Mutating a nanobody against a predicted archaeal nuclease domain

An aspartate in one of the target's loops stood out in the starting model, where an arginine, a tyrosine and a tryptophan of the binder converged on it. The target was the Phage-Barnase-EndoU-ColicinE5/D-RelE like nuclease 2 domain-containing protein of a Candidatus Aenigmatarchaeota archaeon, and the binder was a nanobody. Every structure and every effect on binding described here came from computation, not experiment.

Target sequence: MHLFKDKFGRNIRLTEERLQHIITDHPELLKPTGKIEETLMFPSIVIKSEDDPYVWLYYRPYKVFTRQKSFLLVIVKISNGEGFAITAFFVKNLQKGEVVWKA

Starting nanobody: QVQLVESGGGSAQPGGSLRLSCAVSGSGFIIIAMGWFRQAPGKQRELVARIYAGGDDTNYADSVKGRFTISRDNGWNTVYLQSNSLKPEDSAVYYCNVWGFNLRSLRPYHYWGQGTQVTVSS

Structure prediction before any mutation:
Amino acid sequence: MHLFKDKFGRNIRLTEERLQHIITDHPELLKPTGKIEETLMFPSIVIKSEDDPYVWLYYRPYKVFTRQKSFLLVIVKISNGEGFAITAFFVKNLQKGEVVWKA
Amino acid sequence: QVQLVESGGGSAQPGGSLRLSCAVSGSGFIIIAMGWFRQAPGKQRELVARIYAGGDDTNYADSVKGRFTISRDNGWNTVYLQSNSLKPEDSAVYYCNVWGFNLRSLRPYHYWGQGTQVTVSS
């Protein structure tokens, strides 16, 4: 179990099962726990999903080897002032939704 | 292609139990949540139960709290609804739902099963 703080001071949990799922499905995400922590604490933008306002999308830009600038997306379910990380992977575009933080 | 196949529906007596199952197959998406919705004649489809990836956080409709339990297998290939203490008002078509993030379009989609009838009568 990994425990992180997000930008808003909430505890965000990442289970070993979720971490293994991220490692297996997104091997291009090197050092995933460190990047997830950075993205939760120091996002460039945070969006509430249009489909579920308790699903929060944390984006942070990273340069990935042979690619142009991309965002790490960390998807979090918020419940009772805490959260659980669902997954993390690189994307080029932001999702639609309510912007709740922008750096 | 994503396919959802429900099973375990049918008839029950008041106070009885049913276990619904939904087999999820396909690739090219990341599961955000799995769940069950239901629709009775003349009513809108309503959330019954949902389980989120990441910590197995759950949401239940107030009408089923304490009676129904949602769960999943380790691989997220199957979601279950254990439906105990059934009442006539639980009679409805129950739909399996997967909320998935499509890896090509990078957009969320809701995927639905065909539905399975649950009928509770004396």

Numbering runs sequentially along each chain, without an antibody scheme. Mutations always refer to the binder, whose binding loops are CDR1, CDR2 and CDR3. Each trial was made from, and compared with, the reference, meaning the best design up to that point.

The first trial, G54W, replaced a CDR2 glycine that grazed target T15, R18, F84 and A85. Predicted affinity went down. The variant could not be placed reliably, so the cause was uncertain, but a backbone this close to the target probably left little room for tryptophan.

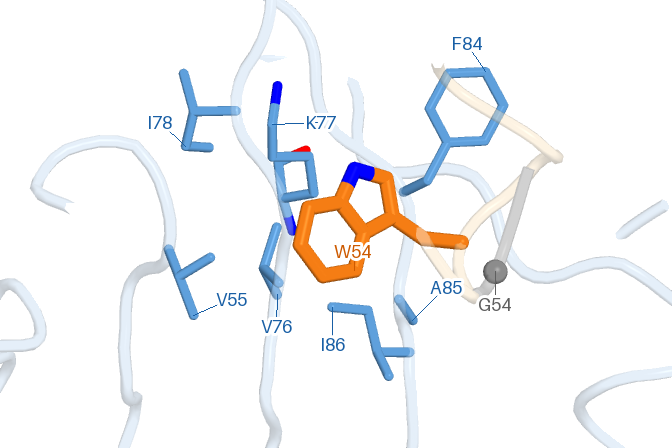
G54W laid onto the earlier pose near target V55, K77, F84, A85 and I86, with the old side chain gray, the new one orange and target residues blue. Dashes in these pictures mark polar contacts in a single prediction; a bond that most other predictions lack is treated as absent in the text.

Y52F removed the hydroxyl from a CDR2 tyrosine that hydrogen-bonded to target D52 and packed against target D52, V55 and K77. After this mutation, the binder showed a predicted loss of affinity. No trustworthy pose emerged. Since phenylalanine keeps the ring, the hydroxyl's bond to the aspartate was the likely missing piece.

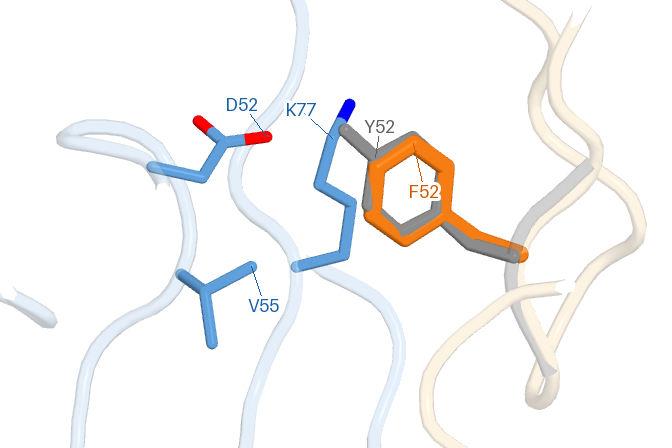
Y52F beside target D52, V55 and K77.

L106F changed a CDR3 leucine that lay against target F89 and V91 and made a backbone hydrogen bond to target Q95. The computed verdict was a probable improvement, and the variant became the reference. The phenylalanine's only steady contact was with target V91. A broad ring may have covered this hydrophobic spot better, though the contacts alone did not explain the gain.

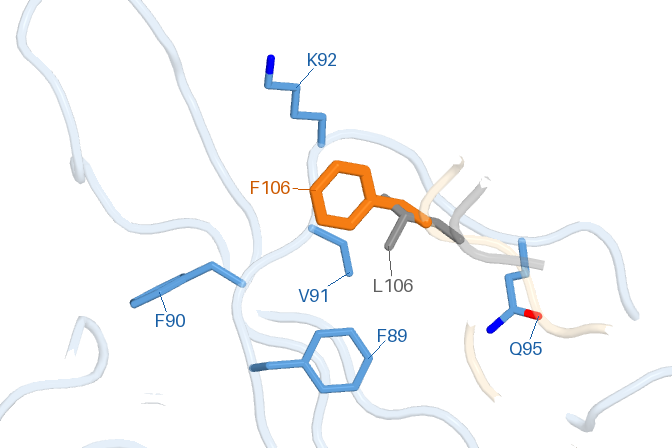
L106F near target F89, F90, V91, K92 and Q95.

L103I rearranged the branching of a CDR3 side chain that rested on target F89. The mutation was classed as neutral for predicted affinity and was not kept. Isoleucine made no lasting contact with the target, suggesting that the leucine's contact had contributed little.

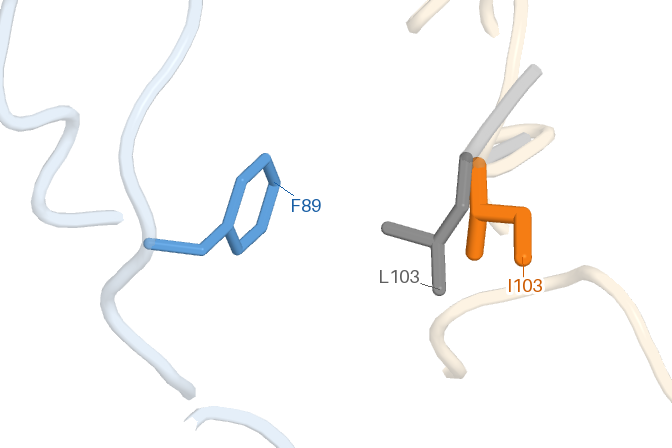
L103I beside target F89.

Y52I put a branched aliphatic residue in place of the tyrosine that bonded to target D52 and leaned on target V55 and K77. Modelled affinity declined sharply, and the binding geometry was left unresolved. Isoleucine lacks both hydroxyl and ring, and its larger penalty compared with phenylalanine suggested that the ring's packing also mattered.

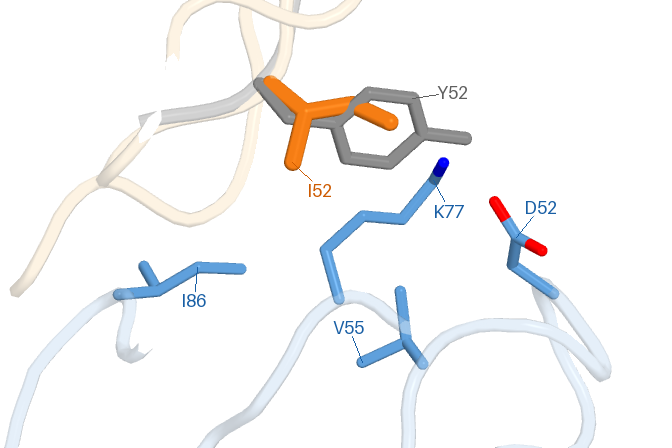
Y52I laid onto the earlier pose near target D52, V55, K77 and I86.

G55S added a small polar side chain to a CDR2 glycine that just brushed target F84. The binder was predicted to end up binding worse, with no dependable placement on the target. Glycine allows backbone angles that other residues find costly, and the loop may have needed that freedom.

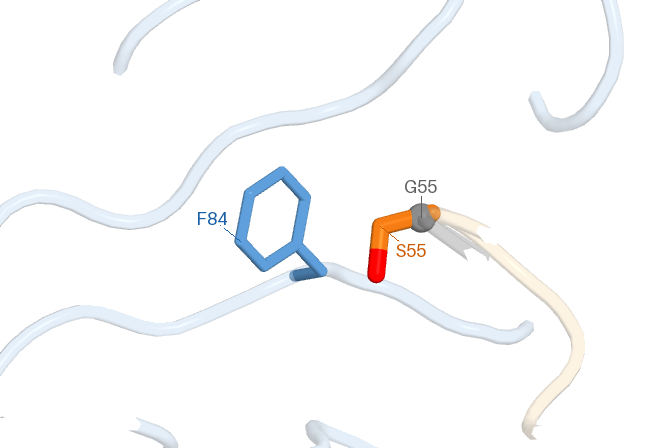
G55S beside target F84.

Y52H exchanged the tyrosine, with its bond to target D52 and packing on target V55 and K77, for a smaller polar ring. Predicted affinity fell steeply, and the complex could not be modelled with confidence. Histidine can donate a hydrogen bond, but it was perhaps too short to reach the aspartate while filling the same space.

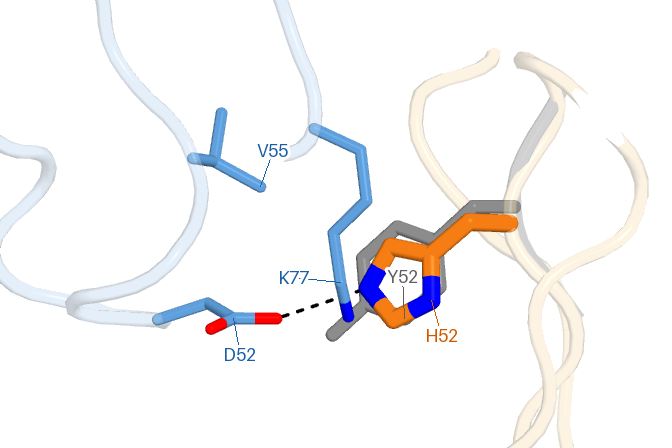
Y52H beside target D52, V55 and K77.

Y52D introduced an acid where the tyrosine met target D52, V55 and K77. After this mutation, the binder showed a large predicted loss of affinity and no convincing pose. Any attraction to the target's lysine was presumably outweighed by lost packing and by repulsion from the target's aspartate.

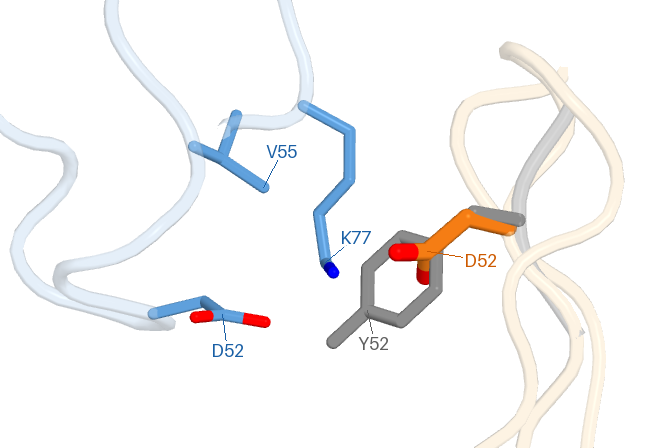
Y52D laid onto the earlier pose near target D52, V55 and K77.

D57I replaced a CDR2 aspartate that packed on target K77, formed a salt bridge with it and hydrogen-bonded to target S79. The prediction pointed to an improvement, so the reference now carried D57I/L106F. Isoleucine packed against target K77, S79 and F84. Exposed salt bridges often yield little once the cost of shedding water is paid, and covering the lysine's hydrocarbon stem and the nearby ring was probably worth more.

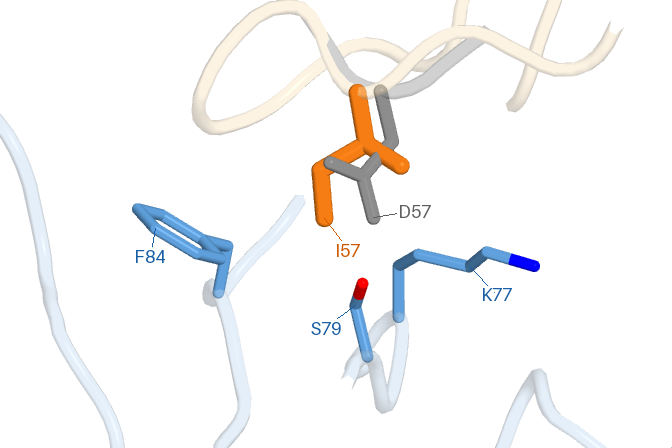
D57I beside target K77, S79 and F84.

W99H shrank a CDR3 tryptophan that spread across target S49, D51, D52 and V55. The computation classed it as strongly affinity-reducing. Without a credible pose the reason stayed tentative, but histidine's small ring could hardly have covered the same stretch of surface.

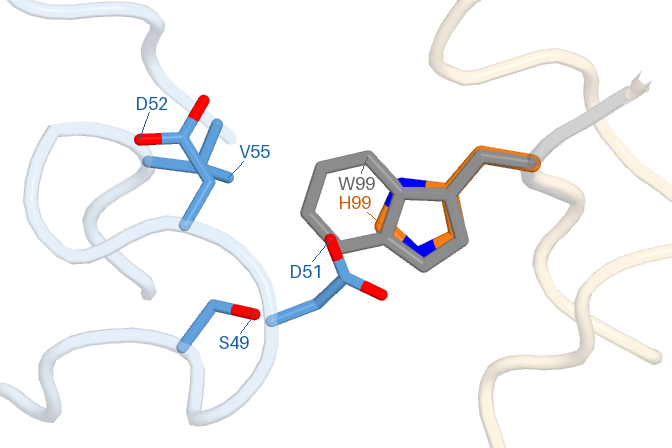
W99H laid onto the earlier pose near target S49, D51, D52 and V55.

N59H altered a CDR2 asparagine that only skimmed target K77. Modelled affinity declined. The histidine found no consistent partner on the target, and losing so faint a contact did not readily account for the result.

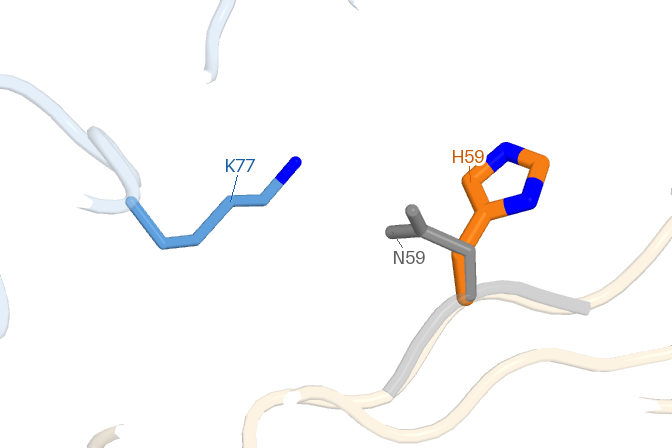
N59H beside target K77.

P108F replaced a CDR3 proline that sat against target Q95. The binder was predicted to bind far better, and D57I/L106F/P108F became the reference. The ring kept the contact with target Q95 and reached target L57 and I75, both on strands. Elsewhere, binder I32 gained packing on target I75 and I86, while binder F101 lost touch with target L73. Phenylalanine probably filled a hydrophobic space that proline had been too short to reach.

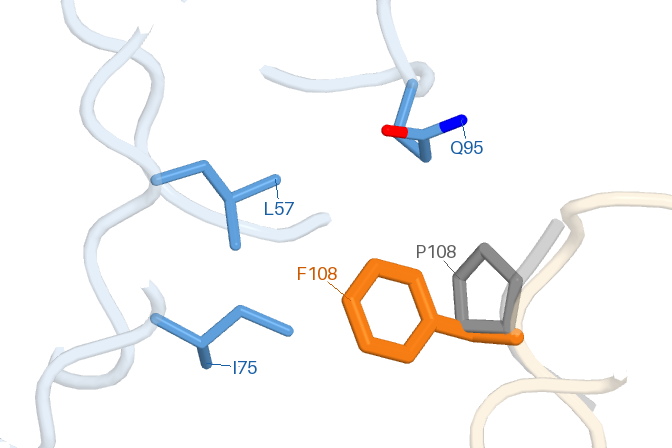
P108F beside target L57, I75 and Q95.

R50N removed a CDR2 arginine whose salt bridge, made with target D52 at the start, was now with target D51. Predicted affinity stayed about the same, and the reference was unchanged. Asparagine made no steady target contact, and binder H110 lost its packing on target D51, while binder F106 picked up target F89. Either the salt bridge was worth little or the new packing offset its loss.

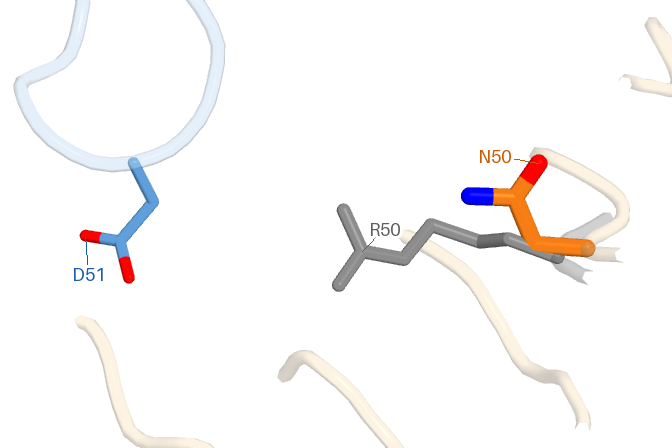
R50N beside target D51.

G55V placed a branched side chain on the glycine that brushed target F84. After this mutation, the binder showed a large predicted drop in affinity. Valine did pack on target F84, and binder Y52, W99 and F101 gained contacts, but binder R50 lost its salt bridge and binder H110 its packing, both with target D51. Taken with the serine result, this suggested that a side chain here strained the loop, whatever contacts it added.

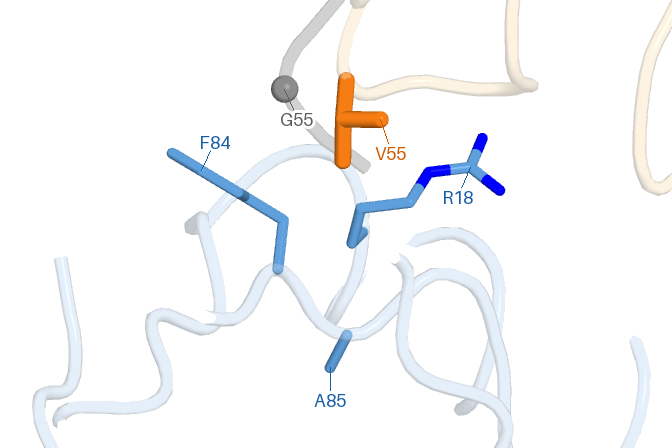
G55V near target R18, F84 and A85.

R107Q neutralized a CDR3 arginine that had no steady contact with the target. The computed verdict was a severe impairment. Glutamine made no steady contact either, but the binder shifted, separating binder I32 from target I75 and weakening the hold of binder R50 and H110 on target D51. Direct contacts could not explain this, though the arginine may have supported the loop's shape.

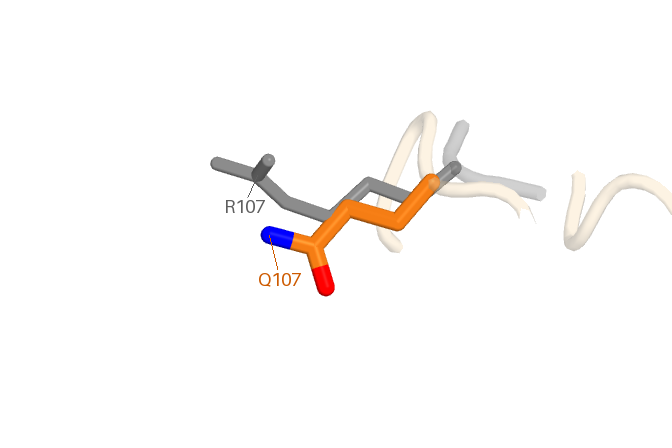
R107Q with the old binder laid onto the new pose, where no target residue is close enough to be drawn.

H110D replaced a CDR3 histidine that hydrogen-bonded to target D51 and packed against it. The mutation was classed as strongly reducing predicted affinity, and the pose became uncertain. Swapping a potential hydrogen-bond donor for a negative charge beside the target's acidic loop probably turned attraction into repulsion.

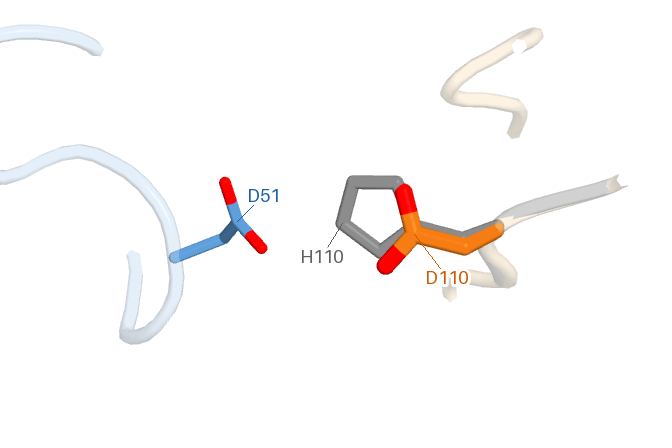
H110D laid onto the earlier pose near target D51.

F101H changed a CDR3 phenylalanine that packed on target F89 and Q95. Modelled affinity declined. Histidine kept only target F89, and although binder W99 gained a hydrogen bond to target D51, binder R50 lost its salt bridge and binder H110 its packing there. A smaller, more polar ring probably suited this largely hydrophobic surface less well.

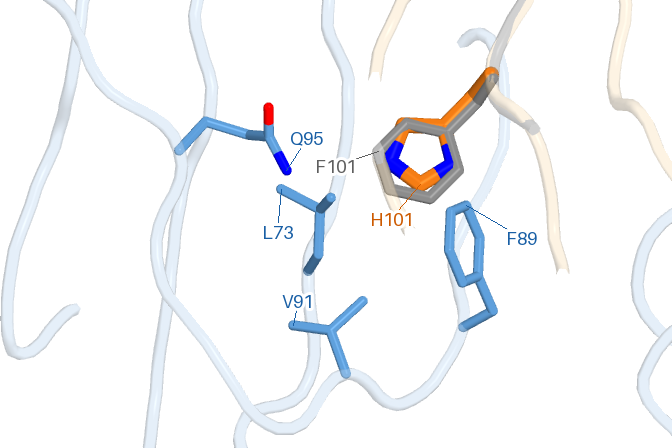
F101H near target L73, F89, V91 and Q95.

I31L moved a branch point in a CDR1 residue that lightly touched target I86. The binder was predicted to bind far worse. It settled in a shifted position, with the leucine grazing target V91, and lost the contacts of binder I32 with target I75, binder R50 with target D51 and binder F106 with target V91. The original contact seemed too slight to explain this, so isoleucine may have helped to shape CDR1.

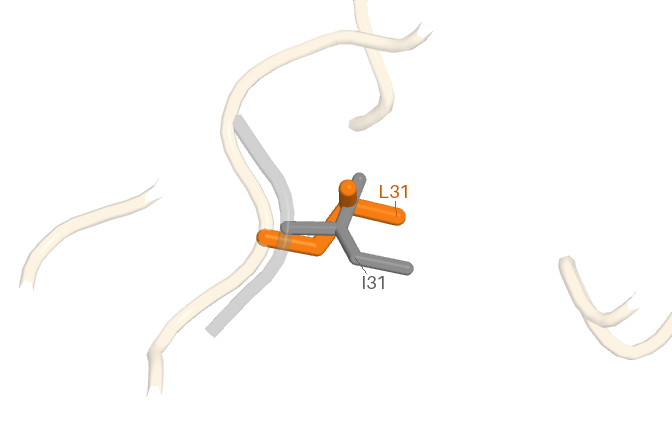
I31L with the old binder laid onto the new pose, where no target residue is close enough to be drawn.

The best design overall was D57I/L106F/P108F, predicted to bind far better than the start and modelled with a confident interface. In that model, binder F106 made the backbone hydrogen bond to target Q95 that the original leucine had made.

Final nanobody: QVQLVESGGGSAQPGGSLRLSCAVSGSGFIIIAMGWFRQAPGKQRELVARIYAGGDITNYADSVKGRFTISRDNGWNTVYLQSNSLKPEDSAVYYCNVWGFNLRSFRFYHYWGQGTQVTVSS

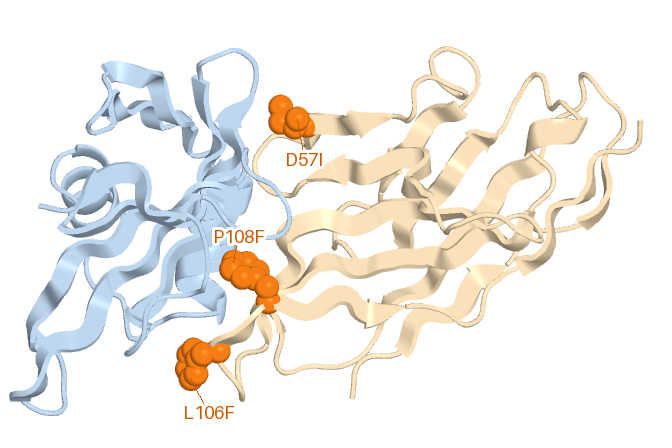
The whole final complex, with the target pale blue, the binder pale orange and the side chains that differ from the start shown as orange spheres.

The predictions favored hydrophobic coverage of the target's strands. Phenylalanine at binder position 108, reaching target L57 and I75, gave the largest gain. Phenylalanine was also preferred at binder 106, on target V91, and at binder 101, on target F89 and Q95. Isoleucine at binder 57 suited target K77, S79 and F84 better than a charge-matched aspartate. Binder I30, on target H26, T87 and F89, and binder I32, on target I75 and I86, completed this surface but were never varied.

Around the target's acidic loop, the predictions favored ring-bearing residues able to donate hydrogen bonds: tyrosine at binder 52 for target D52, histidine at binder 110 for target D51, and a broad tryptophan at binder 99 across both. They disfavored acids at binder 52 and 110 and smaller rings at 52 and 99, while the salt bridge from binder R50 appeared dispensable. They also favored keeping binder G54 and G55 free of side chains and leaving binder I31, N59 and R107 alone, since the changes tried there were costly even though those residues made little or no contact with the target.